Client: The target is YedF, a bacterial sulfurtransferase-like selenium metabolism protein: MKRTLDATGLRCPLPVLETKKALREMHEGQLEVIVDNLTSLQNLEKMAKQLGLSYELQPGSEDRHSIVITVSGEVSEKAEPSAAGSTVVVLSSDQMGAGDPELGRLLMRSFIYALAELEEPPRKVLLYNSGVKLAVEGAETLADLCRLAERGVEILSCGTCLNFFNLADKLGVGSVTNMYEILASQLAAGRIVRP

My starting binder is this nanobody: QVQLVESVGGLVQPGDSLRLSCAASGPGAGIYPMAWFRQVPGKEREFVSHINFNNVKVYADSVEGRFTISRDSAKRTVYLQMNTLAPEDTAAYYCAARDYGDKYILSEKDVDSWGQGTLVTVSS

Co-folded model of the target and the binder:
């Protein structure tokens, strides 16, 4: 019935993104989300308003704030949209193209910025090899990938690759996937874009 | 499929603590969303706690503040630290995992793999 999601220690935009993911799995009930800063609380309130969900801010302390979000109404089973015509973006490297590394990283940053500005975003962004570096804390590209995720784009990073680079604890957006899902997502795509 | 093996539970007194562990092996072990559920005989299995790869933790209202879920990725093991145990916590505890992706485990329908379960008894 009621669940408590502990979002303390999470940086923007993780509290909002993780809350949306949890709400997606709830058909009915309440989700209390605990955060450690007012900005996250305000963003969660904005999210709840935008989704048309009932919510109540709870009394809190200086470093602990919470919002209770109610999921009610008709149970809807999301049918997965048809993959026909959907775009999947594959970021197989932290550099766009093959050539000068400094230019490649600059181009990749510009590519991701442009991707986040598109009127019709891709359905998924798949990251593997050095591409997983684009989605971690401290990456210049993180904010734009977060903007994509807030728009409902699935951001999926290869777990083996994150472990190789010792980045498993630093993923800043999206979720971890494996090579089977990476392959299956591309096979199901209507269009693949690999910069 | 991920294989899940829970630690041995036990018999404890009210107010005691107990730590359960769940070792995962197979494809994706260590990186899947993981959860604990429990079942009192004659009742439906109920959600206890969830942890995902990003260490986001979710708790059922009945255990919030008393139970803590945690993960050791190197050992591919998830733990449930149960403090301030009461007779109503007596149940079979199950480790659970969900296949790949950006998903949560909040109910039985979300679970792809179950452990065999382990009994925790809190004497009255």
């Amino acid at each position: 019935m009621k669940r408590t999601l502990d979002a303390t220690g999470l940086r923007c935009p993780l509290p909002v993104l993780e809350t949306k993911k949890a709400l997606r799995e709830m058909h009915e009930g309440q989700l209390e989300v605990i955060v450690d800063n007012l900005t996250s609380l305000q963003n969660l309130e904005k999210m709840a308003k935008q989704l048309g969900l009932s919510y109540e801010l709870q009394p809190g302390s200086e470093d602990r704030h919470s919002i209770v979000i109610t999921v009610s109404g008709e149970v809807s089973e999301k049918a997965e949209p048809s993959a026909a015509g959907s775009t999947v973006v594959v970021l197989s490297s932290d550099q766009m193209g093959a050539g000068d590394p400094e230019l490649g990283r600059l181009l990749m940053r510009s590519f991701i910025y442009a991707l986040a500005e598109l009127e019709e975003p891709p359905r998924k962004v798949l990251l593997y090899n050095s591409g997983v570096k684009l989605a971690v804390e401290g990456a210049e590209t993180l904010a734009d990938l977060c903007r994509l995720a807030e728009r409902g784009v699935e951001i999926l990073s290869c777990g083996t690759c994150l472990n190789f680079f010792n980045l498993a604890d630093k993923l800043g957006v999206g979720s971890v996937t494996n090579m089977y899902e990476i392959l299956a997502s591309q096979l199901a795509a209507g269009r693949i874009v690999r910069p | 499929q991920v294989q899940l093996v829970e630690s041995v539970g036990g018999l404890v007194q009210p107010g005691d603590s107990l730590r359960l562990s769940c070792a995962a092996s197979g494809p994706g072990a260590g990186i899947y969303p993981m959860a604990w559920f429990r079942q009192v005989p004659g009742k439906e299995r109920e959600f206890v706690s969830h942890i995902n790869f990003n260490n986001v933790k979710v708790y059922a209202d009945s255990v919030e503040g008393r139970f803590t879920i945690s993960r050791d990725s190197a050992k591919r093991t998830v733990y449930l630290q149960m403090n301030t145990l009461a007779p109503e916590d007596t149940a079979a505890y199950y480790c659970a995992a969900r296949d790949y992706g950006d998903k949560y485990i909040l109910s039985e329908k979300d679970v792809d793999s179950w452990g065999q379960g382990t009994l925790v008894t809190v004497s009255s």

Where does it sit?

Consultant: With each chain numbered sequentially, it covers the target's strand from K2 to D6 and the helix carrying E18, K21, A22 and E25. The binder's CDR2 pairs with that strand, backbone to backbone, while CDR3 lies against the helix. All structures and binding changes here are predictions, not measurements.

Client: Should I prioritize F53L/Y104N when choosing which binders to make?

Consultant: No, predicted binding falls. In CDR3, Y104 rests against target L5, K21, A22 and E25 and hydrogen-bonds to E18; asparagine reaches only E25. In CDR2, L53 keeps target V176 but trades A168 for T177. Binder R98 also loses its salt bridge to target E25. Losing the tyrosine may be the cost, but this step cannot separate the edits.

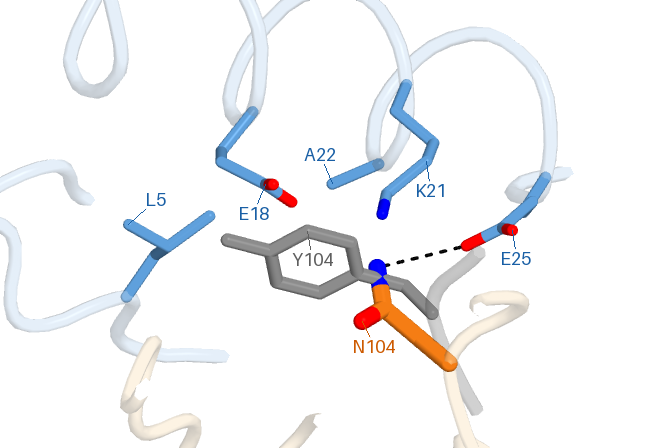
Y104N near target L5, E18, K21, A22 and E25, with the old side chain gray, the new one orange and target residues blue. Each close-up shows one of several predicted models, with close polar atoms joined by dashes; only those that persist from model to model count as bonds in the text.

Client: Is V56N a favourable edit?

Consultant: No, it is predicted to be highly unfavourable. V56 in CDR2 nestles against target L5, L10 and E18, and with asparagine the binder has no reliable placement. A polar amide probably suits those leucines poorly.

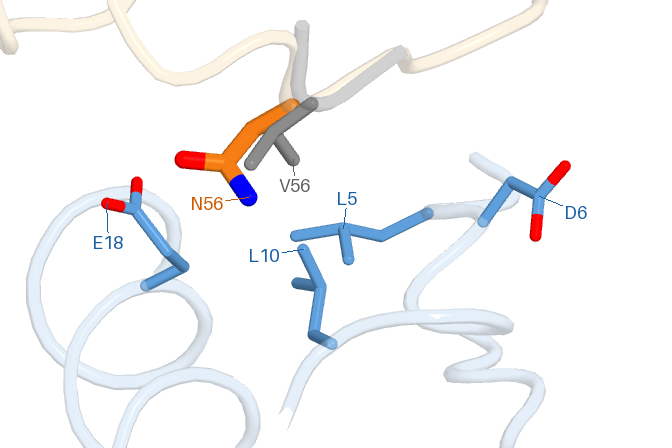
V56N beside target L5, D6, L10 and E18.

Client: I'm considering ordering V58D. Does it bind better or worse than the starting design?

Consultant: Far worse, by prediction. V58 in CDR2 lies against target R3 and L5, and the variant yields no convincing complex. Despite the nearby arginine, burying a charge against leucine is likely costly.

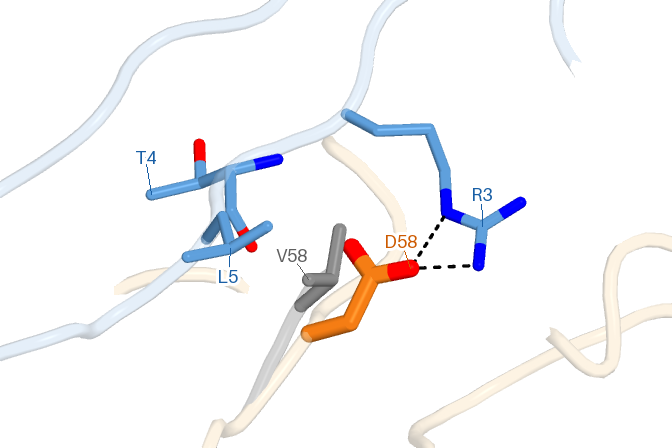
V58D beside target R3, T4 and L5.

Client: Explain what G101P does to binding.

Consultant: It enhances predicted binding, so this variant becomes the current lead. G101 in CDR3 only grazes target V176, and proline has no consistent partner. Binder D61 loses its backbone hydrogen bond to target K2, and binder Y100 leaves target N178. The contacts don't explain the gain; proline may stiffen the loop in a useful shape.

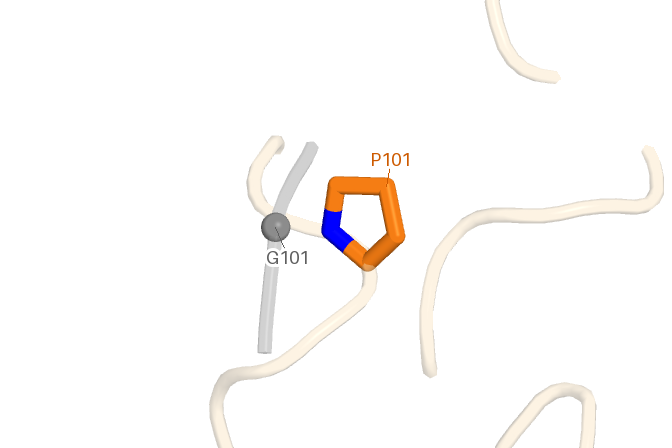
G101P in the binder.

Client: Tell me whether Y104V affects binding.

Consultant: It seems to: modelled binding weakens. In the current lead, Y104 hydrogen-bonds to target E18 and covers K21 and A22. Valine touches target K21 and E25, and binder L106 picks up A22, but the bond to E18 goes. Valine is probably too short a substitute, and it has no hydroxyl.

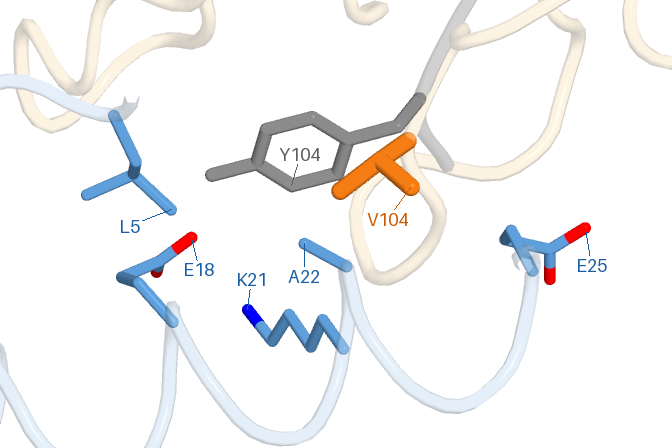
Y104V among target E18, K21, A22 and E25.

Client: Does Y104K deserve priority?

Consultant: No, expected binding falls sharply, and no dependable pose emerges. Lysine could in principle pair with target E18, but apparently cannot replace the ring lying over K21 and A22.

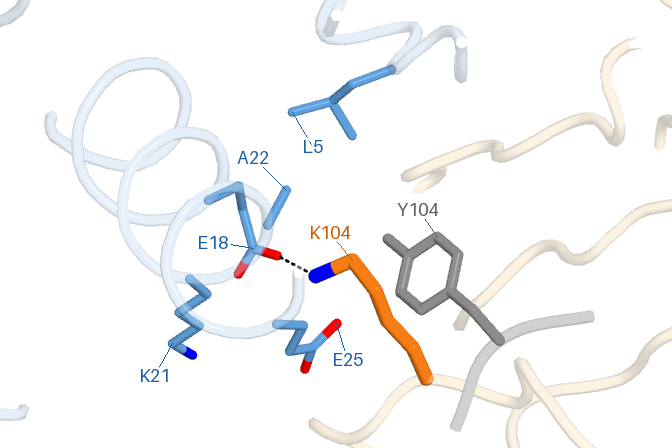
Y104K among target E18, K21, A22 and E25.

Client: Could you say whether R98K is favourable?

Consultant: It is computed to be unfavourable. R98 in CDR3 forms a salt bridge with target E25, whereas lysine finds no lasting contact. The charge is the same, so arginine's reach or its broad hydrogen-bonding tip probably matters.

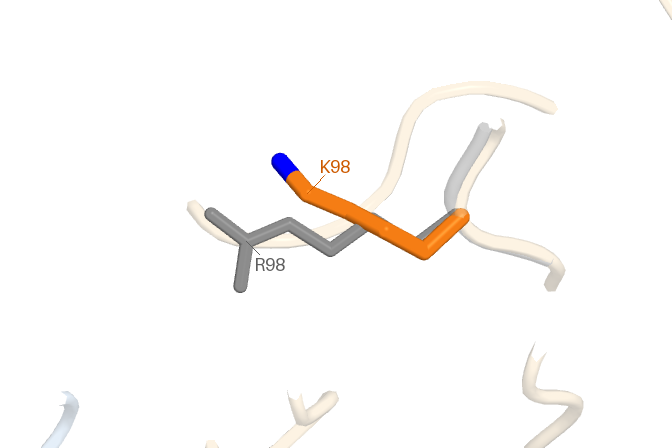
R98K in the binder.

Client: If I order V56T, should I expect better or worse binding than the current lead?

Consultant: Expect much worse. V56 sits against target L5 and E18, and the threonine variant cannot be placed with confidence. Threonine nearly matches valine's shape but swaps a methyl for a hydroxyl. Together with V56N, this suggests the position needs to be nonpolar.

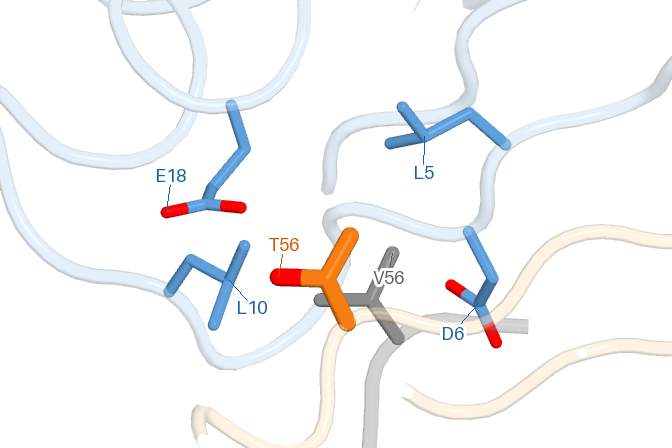
V56T beside target L5, D6, L10 and E18.

Client: What does V58I do to binding?

Consultant: It impairs predicted binding. Isoleucine touches target R3 and L5 just as valine does, and the backbone of binder Y104 even gains a hydrogen bond to target E25. Those contacts leave the loss unexplained, though the extra bulk may fit poorly between the paired strands.

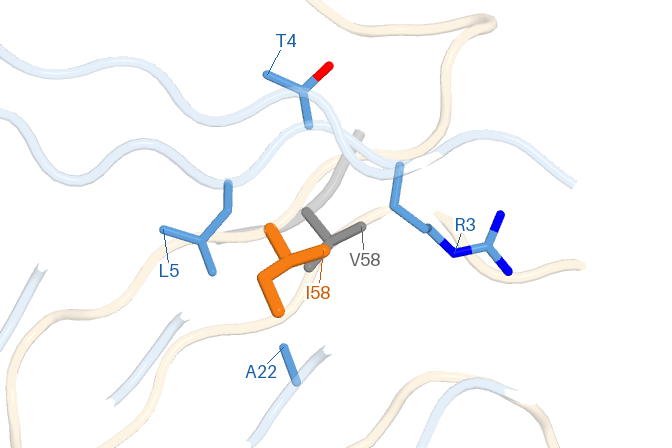
V58I near target R3, T4, L5 and A22.

Client: Does N52D affect how the binder binds?

Consultant: It seems to: computed binding weakens greatly, with no trustworthy pose. N52 in CDR2 hydrogen-bonds to target E18. Aspartate replaces the donating amide with a negative charge, which probably repels that glutamate.

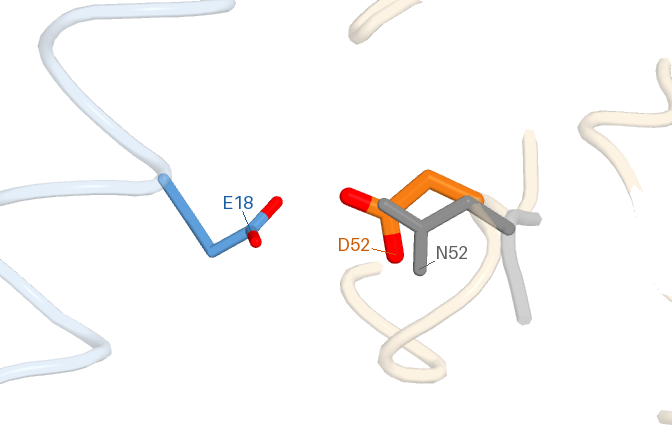
N52D beside target E18.

Client: Should I prioritize K57S/R98H?

Consultant: No, predicted binding drops. S57 keeps the backbone hydrogen bond that K57 makes with target D6, and binder D61 regains its bond to target K2. H98, however, loses the salt bridge to target E25. That echoes R98K, although either edit could contribute.

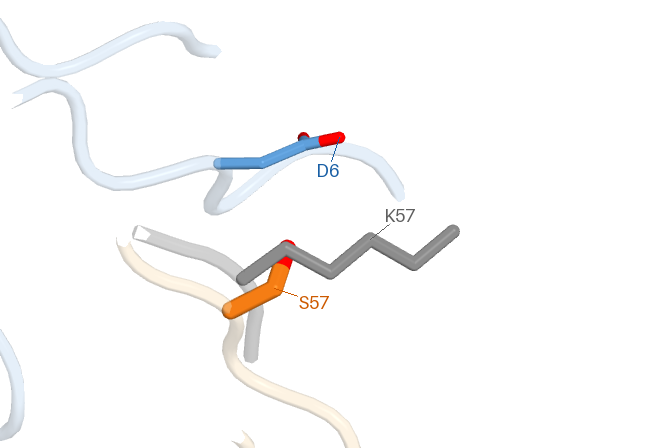
K57S beside target D6.

Client: Would K103R be a favourable edit?

Consultant: Yes, it is predicted to be favourable, and it joins G101P in the current lead. K103 in CDR3 hardly reaches target E25, while arginine forms a salt bridge with it. As at binder position 98, arginine seems better shaped than lysine to engage this glutamate.

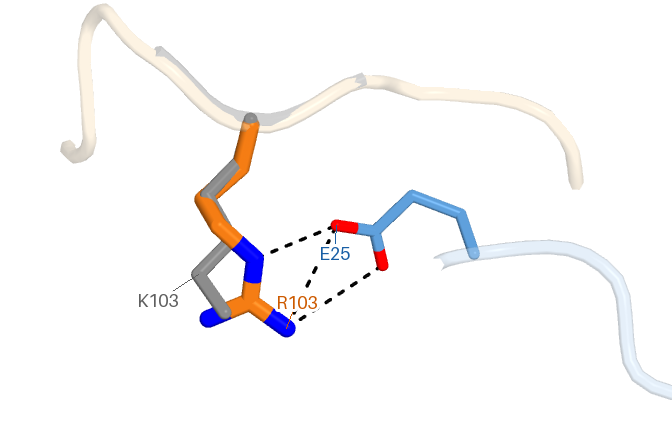
K103R beside target E25.

Client: I'm deciding whether to order K57F. Is it better or worse than the current lead?

Consultant: Worse; modelled binding declines. Phenylalanine keeps the backbone bond to target D6 and also leans on that residue, while binder D61 recovers its bond to target K2. The contacts offer no clear cause. Lysine may simply be a better neighbour for an aspartate.

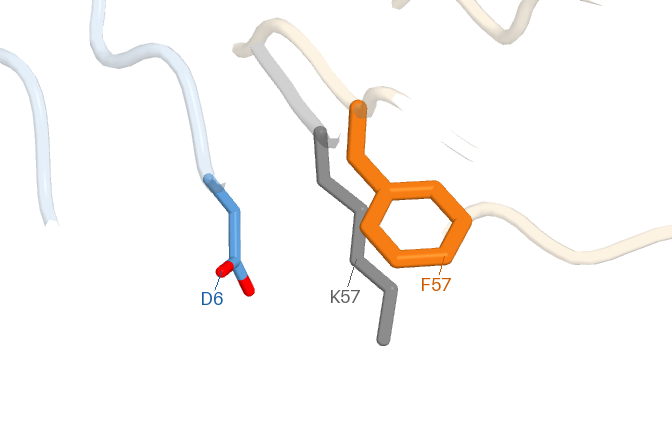
K57F beside target D6.

Client: Explain the effect of R98K/D102L.

Consultant: It severely impairs predicted binding, leaving no credible pose. In the current lead, these CDR3 residues both form salt bridges, R98 with target E25 and D102 with target K21. R98K alone hurts in an earlier step, and removing the aspartate's charge plausibly adds to that, but D102L is not tested alone.

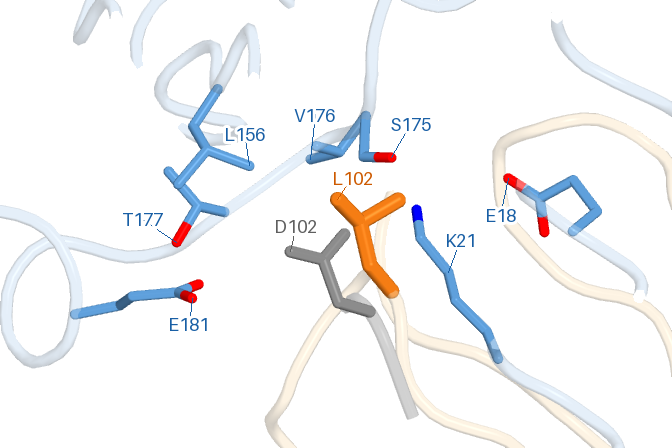
D102L near target E18, K21, S175, V176 and E181.

Client: Tell me whether V58M/D102S makes a difference.

Consultant: It appears to: computed binding is far weaker. M58 keeps target L5 but loses R3, and S102 merely brushes target K21 in place of a salt bridge. Binder N52 and R103 also lose their bonds to target E18 and E25. A new backbone bond from binder Y104 to E25, and less repulsion between binder D110 and E25, apparently fail to compensate. Neither edit can be singled out.

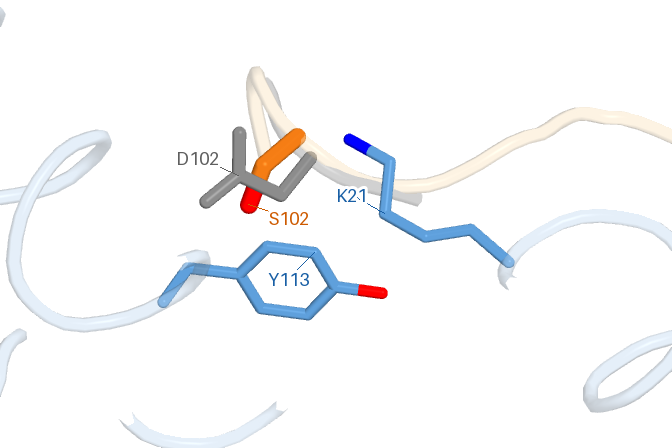
D102S near target K21 and Y113.

Client: Should F53K/S107E be a priority to make?

Consultant: Yes, predicted binding rises, and both edits enter the current lead. Beforehand, neither F53 nor S107 holds a steady contact. Now the pose shifts: K53 in CDR2 forms salt bridges with target E154 and E181, and E107 in CDR3 rests on target M1. Binder I31 meets target N178, binder P101 meets target E181, and binder D102 pairs with target K124. Lysine looks well matched to that acidic patch, but the gain belongs to the pair of edits.

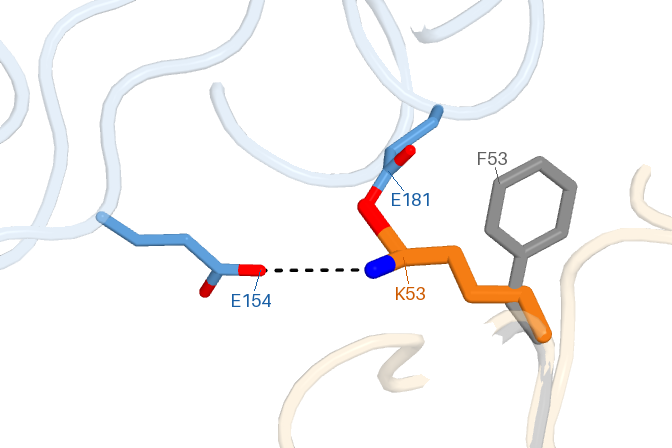
F53K beside target E154 and E181.

Client: Which design is best overall?

Consultant: F53K/G101P/K103R/S107E, which is predicted to bind far better than the start, with a confidently modelled interface: QVQLVESVGGLVQPGDSLRLSCAASGPGAGIYPMAWFRQVPGKEREFVSHINKNNVKVYADSVEGRFTISRDSAKRTVYLQMNTLAPEDTAAYYCAARDYPDRYILEEKDVDSWGQGTLVTVSS

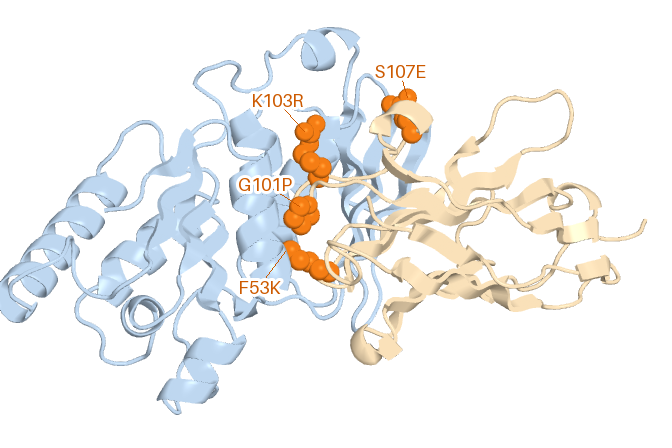
The final complex, with the target pale blue, the binder pale orange and side chains that differ from the start as orange spheres.

Client: What does this target want from a binder?

Consultant: The predictions favor a CDR2 that pairs with the target's strand, through backbone bonds from binder K57 and Y59 to target D6 and T4. Beside them, they favor compact nonpolar side chains against target L5, with valine the best tried at binder positions 56 and 58.

Along the helix, they favor hydrogen-bond donors facing target E18, supplied by binder N52, N54 and Y104, with the tyrosine ring covering target K21 and A22. Arginine beats lysine at binder positions 98 and 103, opposite target E25. Proline helps at binder position 101, perhaps through loop shape. Binder D102 near a target lysine, K53 near target E154 and E181, and E107 at target M1 also look worth keeping, though that evidence comes from paired edits.

The predictions argue against polar residues at binder position 56, charge or extra bulk at 58, an acid at 52, phenylalanine at 57, and giving up the tyrosine at 104.